Substitutions in a nanobody designed against a Hymenobacter RelE/ParE toxin

The target was a type II toxin-antitoxin system RelE/ParE family toxin from Hymenobacter.

Target sequence: MVQVRWTSGAPEELAQVRDYARQLSPKYAEQLIERLIERTDALVNFIRLGRIVPEYGDAAVRELLDGRYRIMYEIVSEERVDIIHIHSTAKPLPDRE

Starting nanobody, numbered sequentially along the chain: QVQLQESGGGLVQAGGSLRLSCAASGRISINYVMGWFRQAPGKEREFVAAVDWGGGTTYNADSVKGRFTISRDNAKNTVSLQMNSLKPEDTAVYYCAAGVGESYLAKTYFYWGQGTQVTVSS

Structure prediction before any mutation:
């Protein structure tokens, strides 16, 4: 079974996503965080599920997309992936559109 | 949506034991870390112990190593904390929490119980 780990940076970035989303709706923020964490569940079985991150051009650095959010991870080995970055695209849709 | 409820707190004499339990409702992601934190009056909340929900790896604060044992039951969605050899300095409100990332960092825990009081008298 592949081990999925969150680096110290990615959990803090996820907390920032939650705090920003809470300004819109606390309930939405909780649902969003739960959904983003759950998206990583599939990596236990399919480490190459995410696309290669275009900015890096490294086959070991990939991302899952969920709306405006990029869940970036690194394939450390065939038995381990690290979630390294949670990024909102340039504008969160509910706040800036 | 994850909701957490602690039970098992109470008053106990120094040297005694208590077992805390945390019932989780909703779906628990395999990638969550489930933990216990505590807060004594006038102090900041501190890490006690945690377990990876999926892999079962456990983590303990140095102050409780050898005395406290965290365990999980995935079928019942519960996390327990067996507390042995209790000392007056263990007196605190104990909180169950769920998050991701570093087990000891409270700020990366996104779901928290309401807390259960543990009082250790000498």
């Amino acid at each position: 079974m592949v081990q999925v780990r969150w680096t110290s940076g990615a959990p803090e970035e996820l907390a920032q996503v939650r705090d920003y989303a809470r300004q819109l709706s606390p309930k939405y923020a909780e649902q969003l965080i739960e959904r983003l964490i759950e998206r990583t569940d599939a990596l236990v079985n399919f480490i190459r599920l995410g696309r290669i991150v275009p900015e890096y051009g490294d086959a070991a650095v990939r991302e899952l997309l969920d709306g405006r959010y990029r869940i970036m991870y690194e394939i450390v080995s065939e038995e381990r992936v690290d979630i390294i970055h949670i990024h909102s695209t340039a504008k969160p849709l509910p706040d800036r559109e | 949506q994850v909701q957490l409820q602690e039970s098992g707190g109470g008053l106990v004499q120094a040297g005694g034991s208590l077992r805390l339990s945390c019932a989780a409702s909703g779906r628990i992601s395999i990638n969550y870390v489930m933990g216990w934190f505590r807060q004594a009056p006038g102090k900041e909340r501190e890490f006690v112990a945690a377990v990876d929900w999926g892999g079962g790896t456990t983590y303990n604060a140095d102050s409780v190593k050898g005395r406290f044992t965290i365990s999980r039951d995935n079928a019942k969605n519960t996390v327990s904390l067996q507390m042995n050899s209790l000392k007056p300095e263990d007196t605190a409100v104990y909180y169950c929490a769920a998050g991701v990332g570093e087990s000891y960092l409270a700020k990366t825990y996104f779901y928290w119980g309401q807390g259960t009081q543990v009082t250790v008298s000498s």

Nothing was assayed, so every structure and binding effect here is a model's prediction.

The V100Y/E102R/Y111G variant showed greatly reduced predicted binding compared with the starting design, the first baseline. In the binder's CDR3, V100 had rested against target W6, P11 and I37, Y111 had grazed target I33 and E34, and E102 had no stable contact. The variant could not be placed reliably on the target. Tyrosine may have crowded that hydrophobic patch, but no single substitution could be blamed.

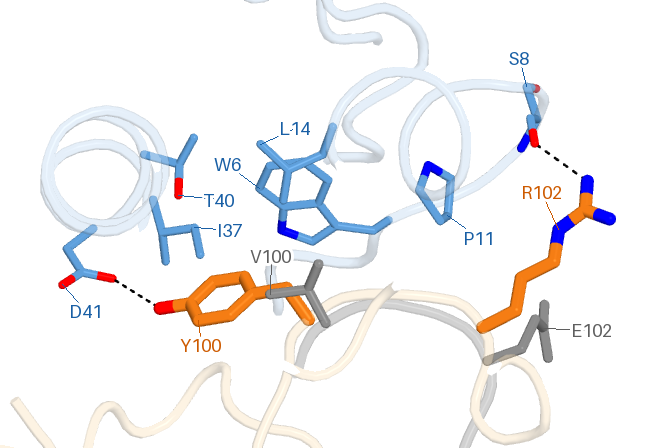
V100Y and E102R near target W6, P11 and I37, with old side chains gray, new ones orange and target residues blue. Only one of the repeated predictions is pictured each time, with dashes for its possible hydrogen bonds; a bond that most other predictions lack is treated as absent in the text.

Once S29N was introduced in CDR1, the modelled interaction stayed about the same. Asparagine hydrogen-bonded to target D41 just as serine had, suggesting that either small donor could serve this carboxylate. The baseline kept serine.

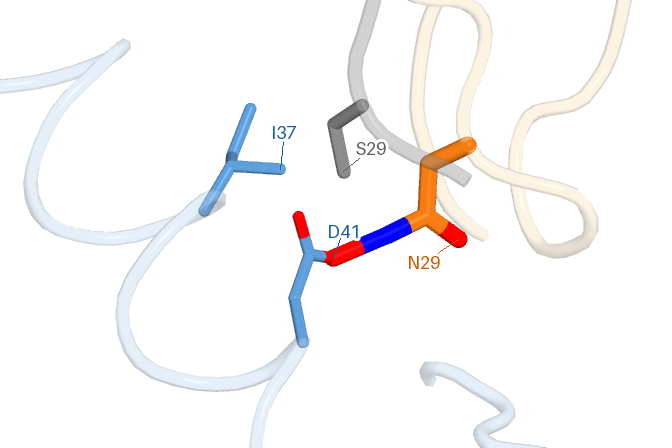
S29N with target I37 and D41.

Under V100L, predicted affinity went up. Leucine kept valine's contacts with target W6 and I37, though not P11, and binder N31 gained a hydrogen bond to the backbone of target V4. The longer aliphatic side chain may have fitted the hydrophobic patch better. This became the baseline.

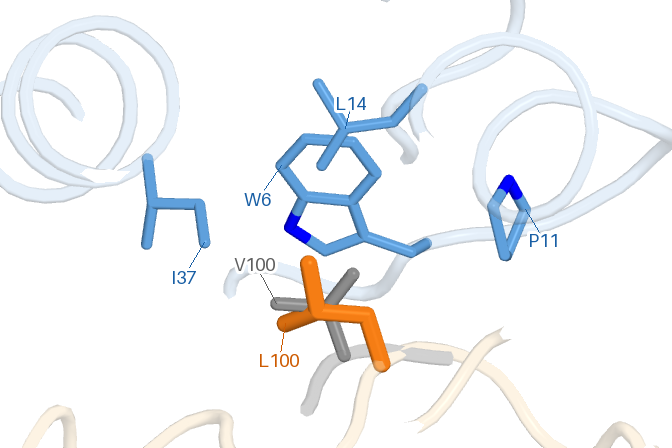
V100L with target W6, P11, L14 and I37.

N31S against the baseline gave the predicted advantage to the variant. Serine in this CDR1 position kept the hydrogen bond to the target V4 backbone but gave up asparagine's packing there. Backbone hydrogen bonds from binder Q1 to target E34 and binder K107 to target R18 also disappeared, so the contacts did not explain the gain. N31S was carried forward with V100L.

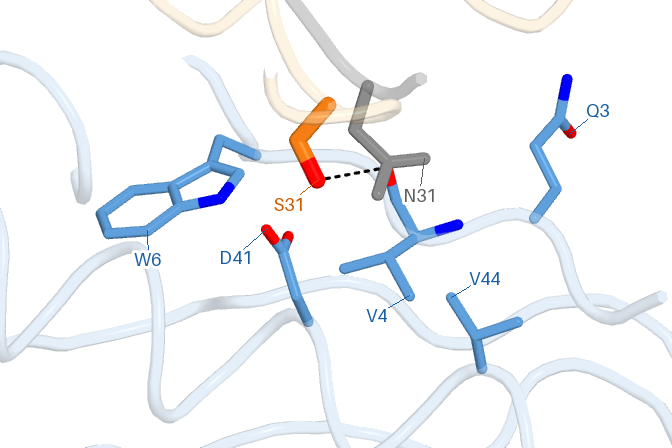
N31S with target V4, W6 and D41.

The S31V/S103K/L105N variant showed much weaker computed binding. Valine had no hydroxyl to offer the target V4 backbone, and CDR3 positions 103 and 105 lost their faint contact with target E12. Binder S29 and Y32 also let go of target D41 and I37, while binder E102 ended up near the like-charged target E12. A loosened CDR1 was one plausible cause, and the baseline stood.

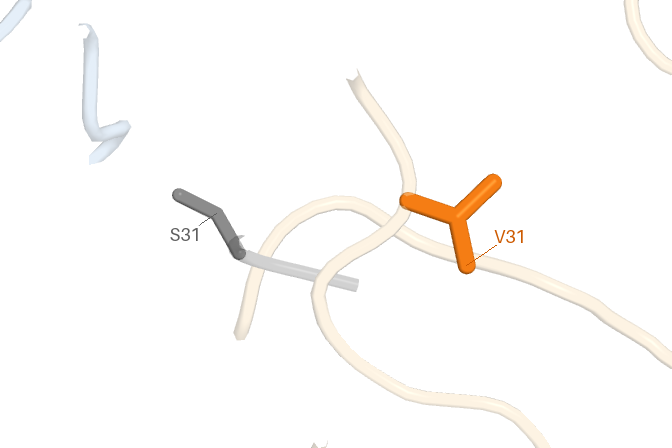
S31V, with the earlier binder laid onto the variant's pose and no target residue close enough to draw.

Once S31K/G101D/Y111G was introduced, the predicted interaction weakened sharply. In the baseline, S31 and Y111 hydrogen-bonded to target V4 and E34 respectively, and G101 lay lightly against target W6 and P11. The variant had no dependable pose. Replacing both hydrogen-bonding residues and putting a charge beside a hydrophobic patch could each have contributed, and none of it was kept.

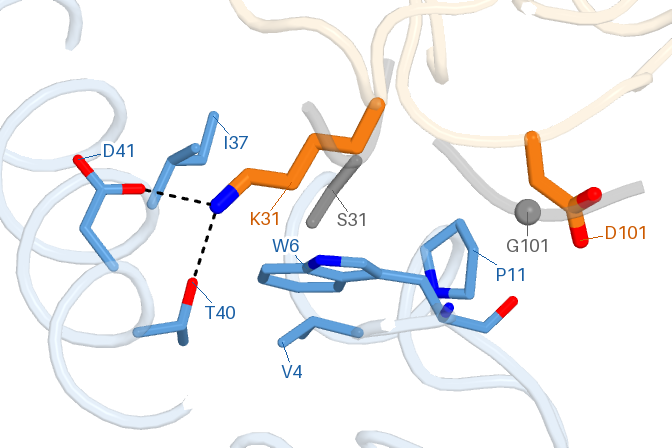
S31K and G101D with target V4, W6, P11 and D41.

Under G55E/L100Y/L105F, modelled affinity went down steeply. In CDR2, where glycine had no lasting contact, E55 reached target Q3 and formed a salt bridge with target R5. Y100 touched target W6, L14 and I37 but lost P11, and F105 only brushed target E12, as leucine had. Meanwhile binder Q1, R27 and Y32 lost contacts with target E34, D41 and I37 respectively. The new salt bridge apparently could not compensate, and the baseline stayed.

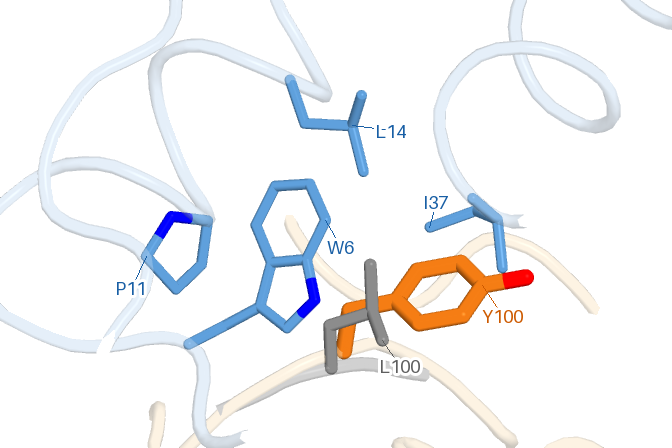
L100Y with target W6, P11, L14 and I37.

G55T against the baseline left the baseline far ahead in predicted binding. Neither residue held a contact with the target, yet the binder docked differently. Direct contacts offered no explanation, although CDR2 may have needed a backbone conformation that glycine adopts more easily.

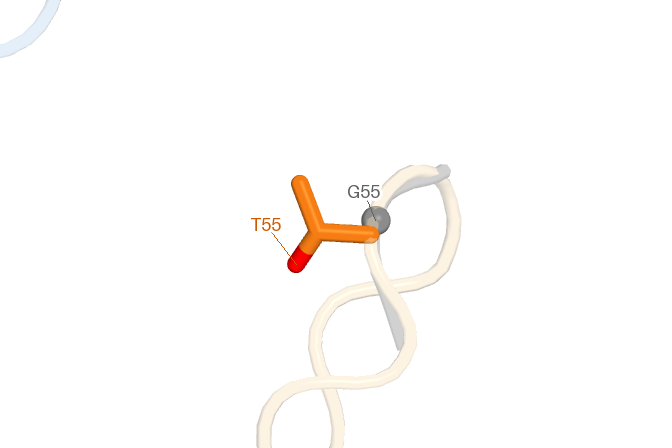
G55T, with the earlier binder laid onto the variant's pose and no target residue close enough to draw.

The Y32N variant showed a large drop in predicted binding and was discarded. The CDR1 tyrosine had lain against target I37, whereas asparagine contacted target W6 and hydrogen-bonded to its backbone. Binder I30 took over at target I37, but binder S29 and S31 lost their hydrogen bonds to target D41 and V4. The ring had probably helped position the whole loop.

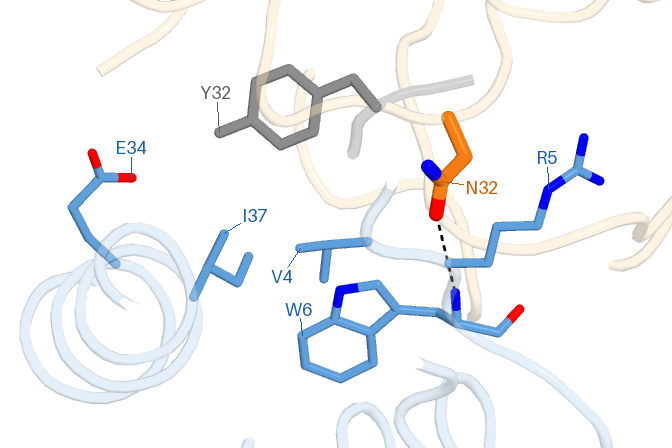
Y32N with target V4, W6 and I37.

Once R27K was introduced in CDR1, the computed interaction became much weaker. Arginine had formed salt bridges with target E34 and D41 while lying against E38, but lysine paired with E38 alone. Binder Y111 also lost its hydrogen bond to target E34. The broad guanidinium group seemed better able to span these acidic helix residues than a single amine, and arginine stayed.

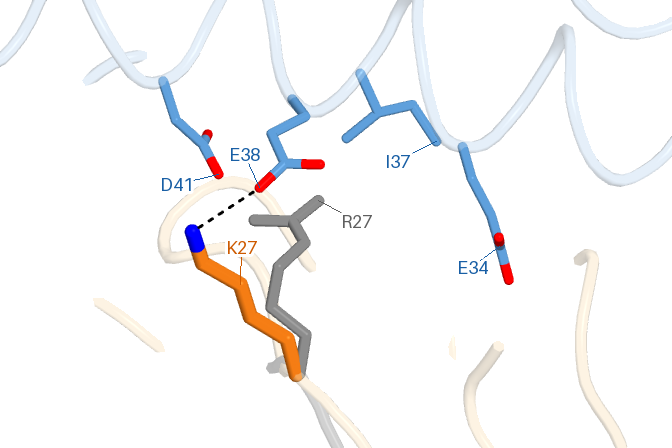
R27K with target E34, E38 and D41.

Under T108N, predicted affinity fell a long way. The CDR3 threonine had sat snugly against target P11 and E12, which asparagine scarcely reached. Binder L100 also lost target P11, and binder R27 lost its salt bridge to target E34. A branched side chain with a methyl group probably suited the proline ring better than a polar amide, and the baseline was unchanged.

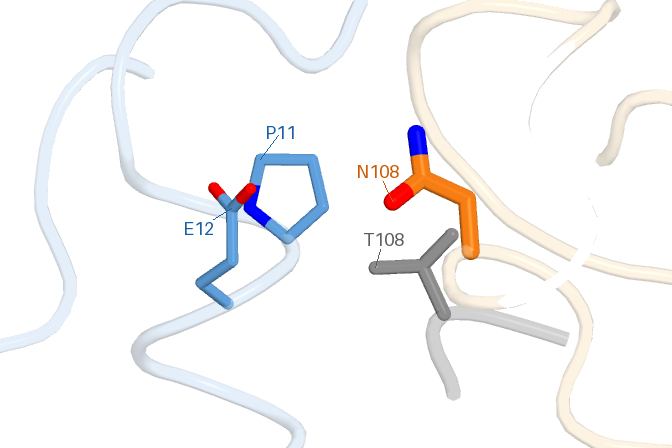
T108N with target P11 and E12.

Y32F/G54S/K107R against the baseline strongly favored the baseline in the predictions. The binder took a different pose, with F32 on target P11 and A15 instead of I37. Position 107 in CDR3, formerly skimming target E12 and A15, now formed salt bridges with target E38 and D41. Position 54 in CDR2 had no stable contact before or after. Which substitution moved the binder was unclear.

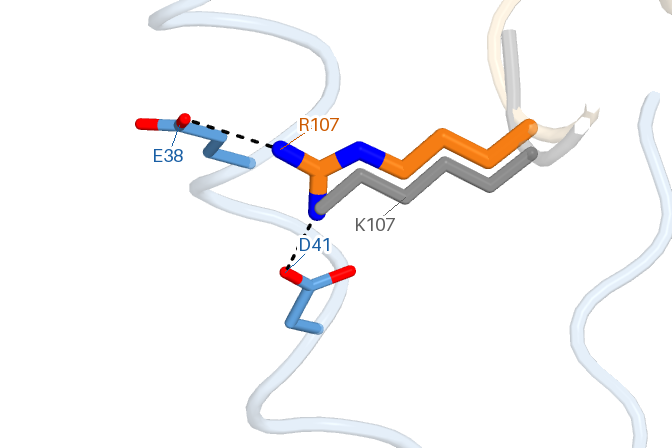
K107R with target E38 and D41, the earlier binder laid onto the variant's pose.

The G101A variant showed far poorer modelled binding and was set aside. Glycine had just touched target W6 and P11, while alanine grazed target I33 in a shifted pose. Binder Q1, R27 and Y111 all lost contacts with target E34. Even a methyl group may have been too much for the available space or the shape of CDR3.

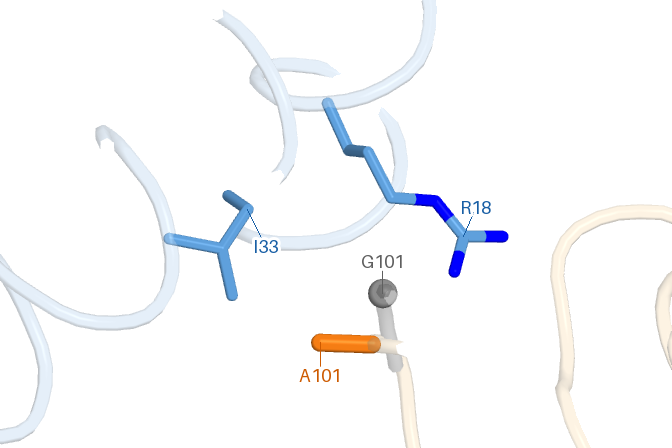
G101A with target R18 and I33, the earlier binder laid onto the variant's pose.

Once I30S/K107R/T108V was introduced, the predicted interaction strengthened. Where lysine had made only glancing contacts, R107 lay against target E12, formed salt bridges with target E12 and D19, and made a backbone hydrogen bond with target R18, despite that residue's like charge. V108 kept threonine's packing on target P11 but not E12. In CDR1, I30 had contacted target M1, whereas S30 only brushed target V44. The new salt bridges were an attractive explanation, but no variant isolated them. All three substitutions entered the baseline.

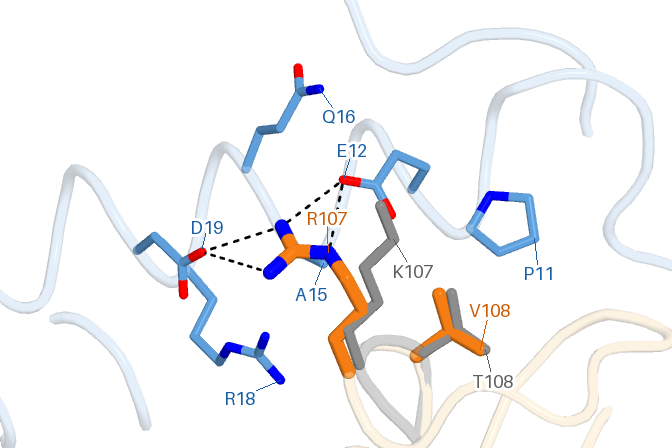
K107R and T108V with target P11, E12, R18 and D19.

Under S31D/G55P/G101N, computed affinity dropped markedly. D31 traded serine's hydrogen bond to the target V4 backbone for one to target W6. P55 lost glycine's slight contact with target Q3, and N101 pressed against target P11, which glycine had only grazed. Binder R27 lost its packing on target E38, and binder S29 its bond to target D41. The result fitted the earlier sensitivity of both glycines without singling out either, and the baseline held.

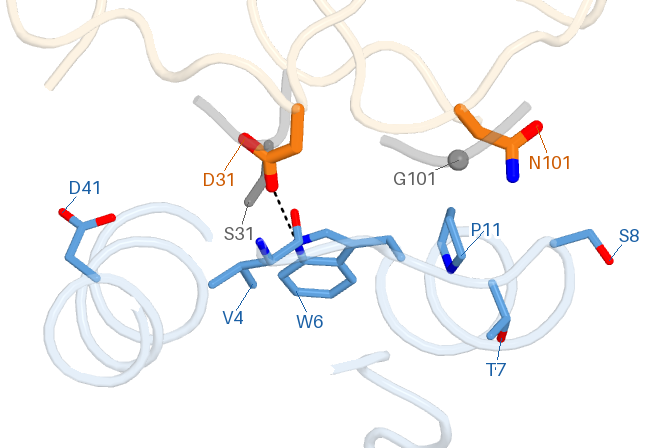
S31D and G101N with target V4, W6 and P11.

L100I/R107K/V108T against the baseline gave the baseline a wide predicted advantage. I100 contacted target W6 and P11 but missed I37, which leucine had reached. K107 still lay against target E12, without arginine's salt bridges or backbone hydrogen bond, and T108 met target P11 as valine had. Losses at 100 and 107 both looked relevant but could not be separated.

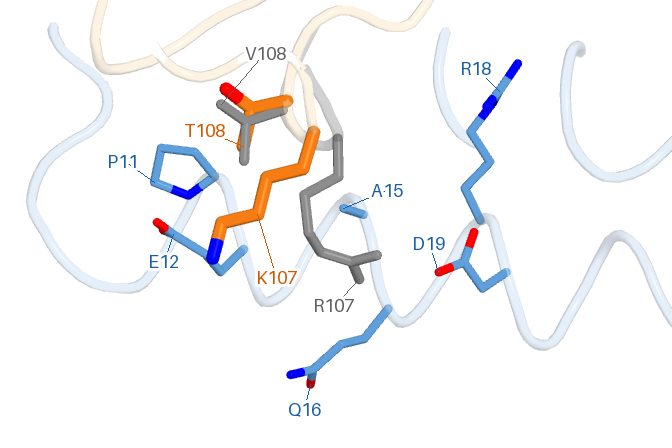
R107K and V108T with target P11, E12, R18 and D19.

The best design overall was therefore I30S/N31S/V100L/K107R/T108V, which had a confidently modelled interface and was predicted to bind far better than the start.

Final sequence: QVQLQESGGGLVQAGGSLRLSCAASGRISSSYVMGWFRQAPGKEREFVAAVDWGGGTTYNADSVKGRFTISRDNAKNTVSLQMNSLKPEDTAVYYCAAGLGESYLARVYFYWGQGTQVTVSS

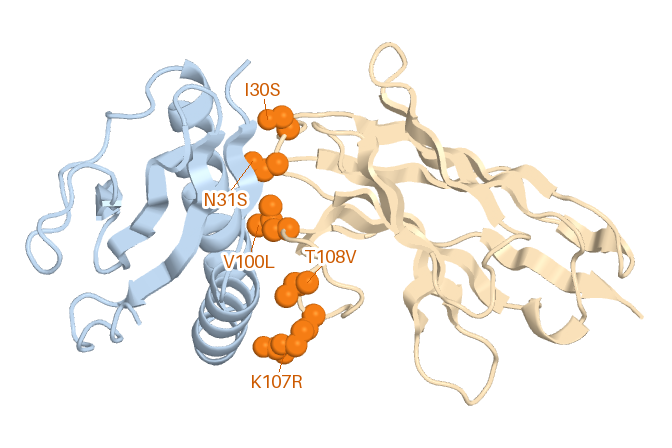
The final complex, with the target pale blue, the binder pale orange and side chains differing from the start as orange spheres.

For this target, the predictions favored a hydrophobic center with charged and polar contacts around it. The center was binder L100 on target W6 and I37, Y32 on target I37, and a small branched residue at binder 108 on target P11. Binder F110, never varied, covered target L14, A15, R18 and I33. Around these, the predictions favored arginine at binder 27 for target E34 and D41, serine or asparagine at 29 for target D41, and serine at 31 for the target V4 backbone. Arginine at binder 107 engaged target E12 and D19, though its support came only from combined substitutions. Binder Q1 and Y111 added hydrogen bonds to target E34.

The predictions argued against replacing binder G55 or G101, swapping R27 for lysine, or putting asparagine at 32 or 108. Tyrosine or isoleucine at 100 and glycine at 111 were also suspect, though tested only in combinations. New contacts generally did not pay when they came with a changed pose or the loss of established CDR1 contacts.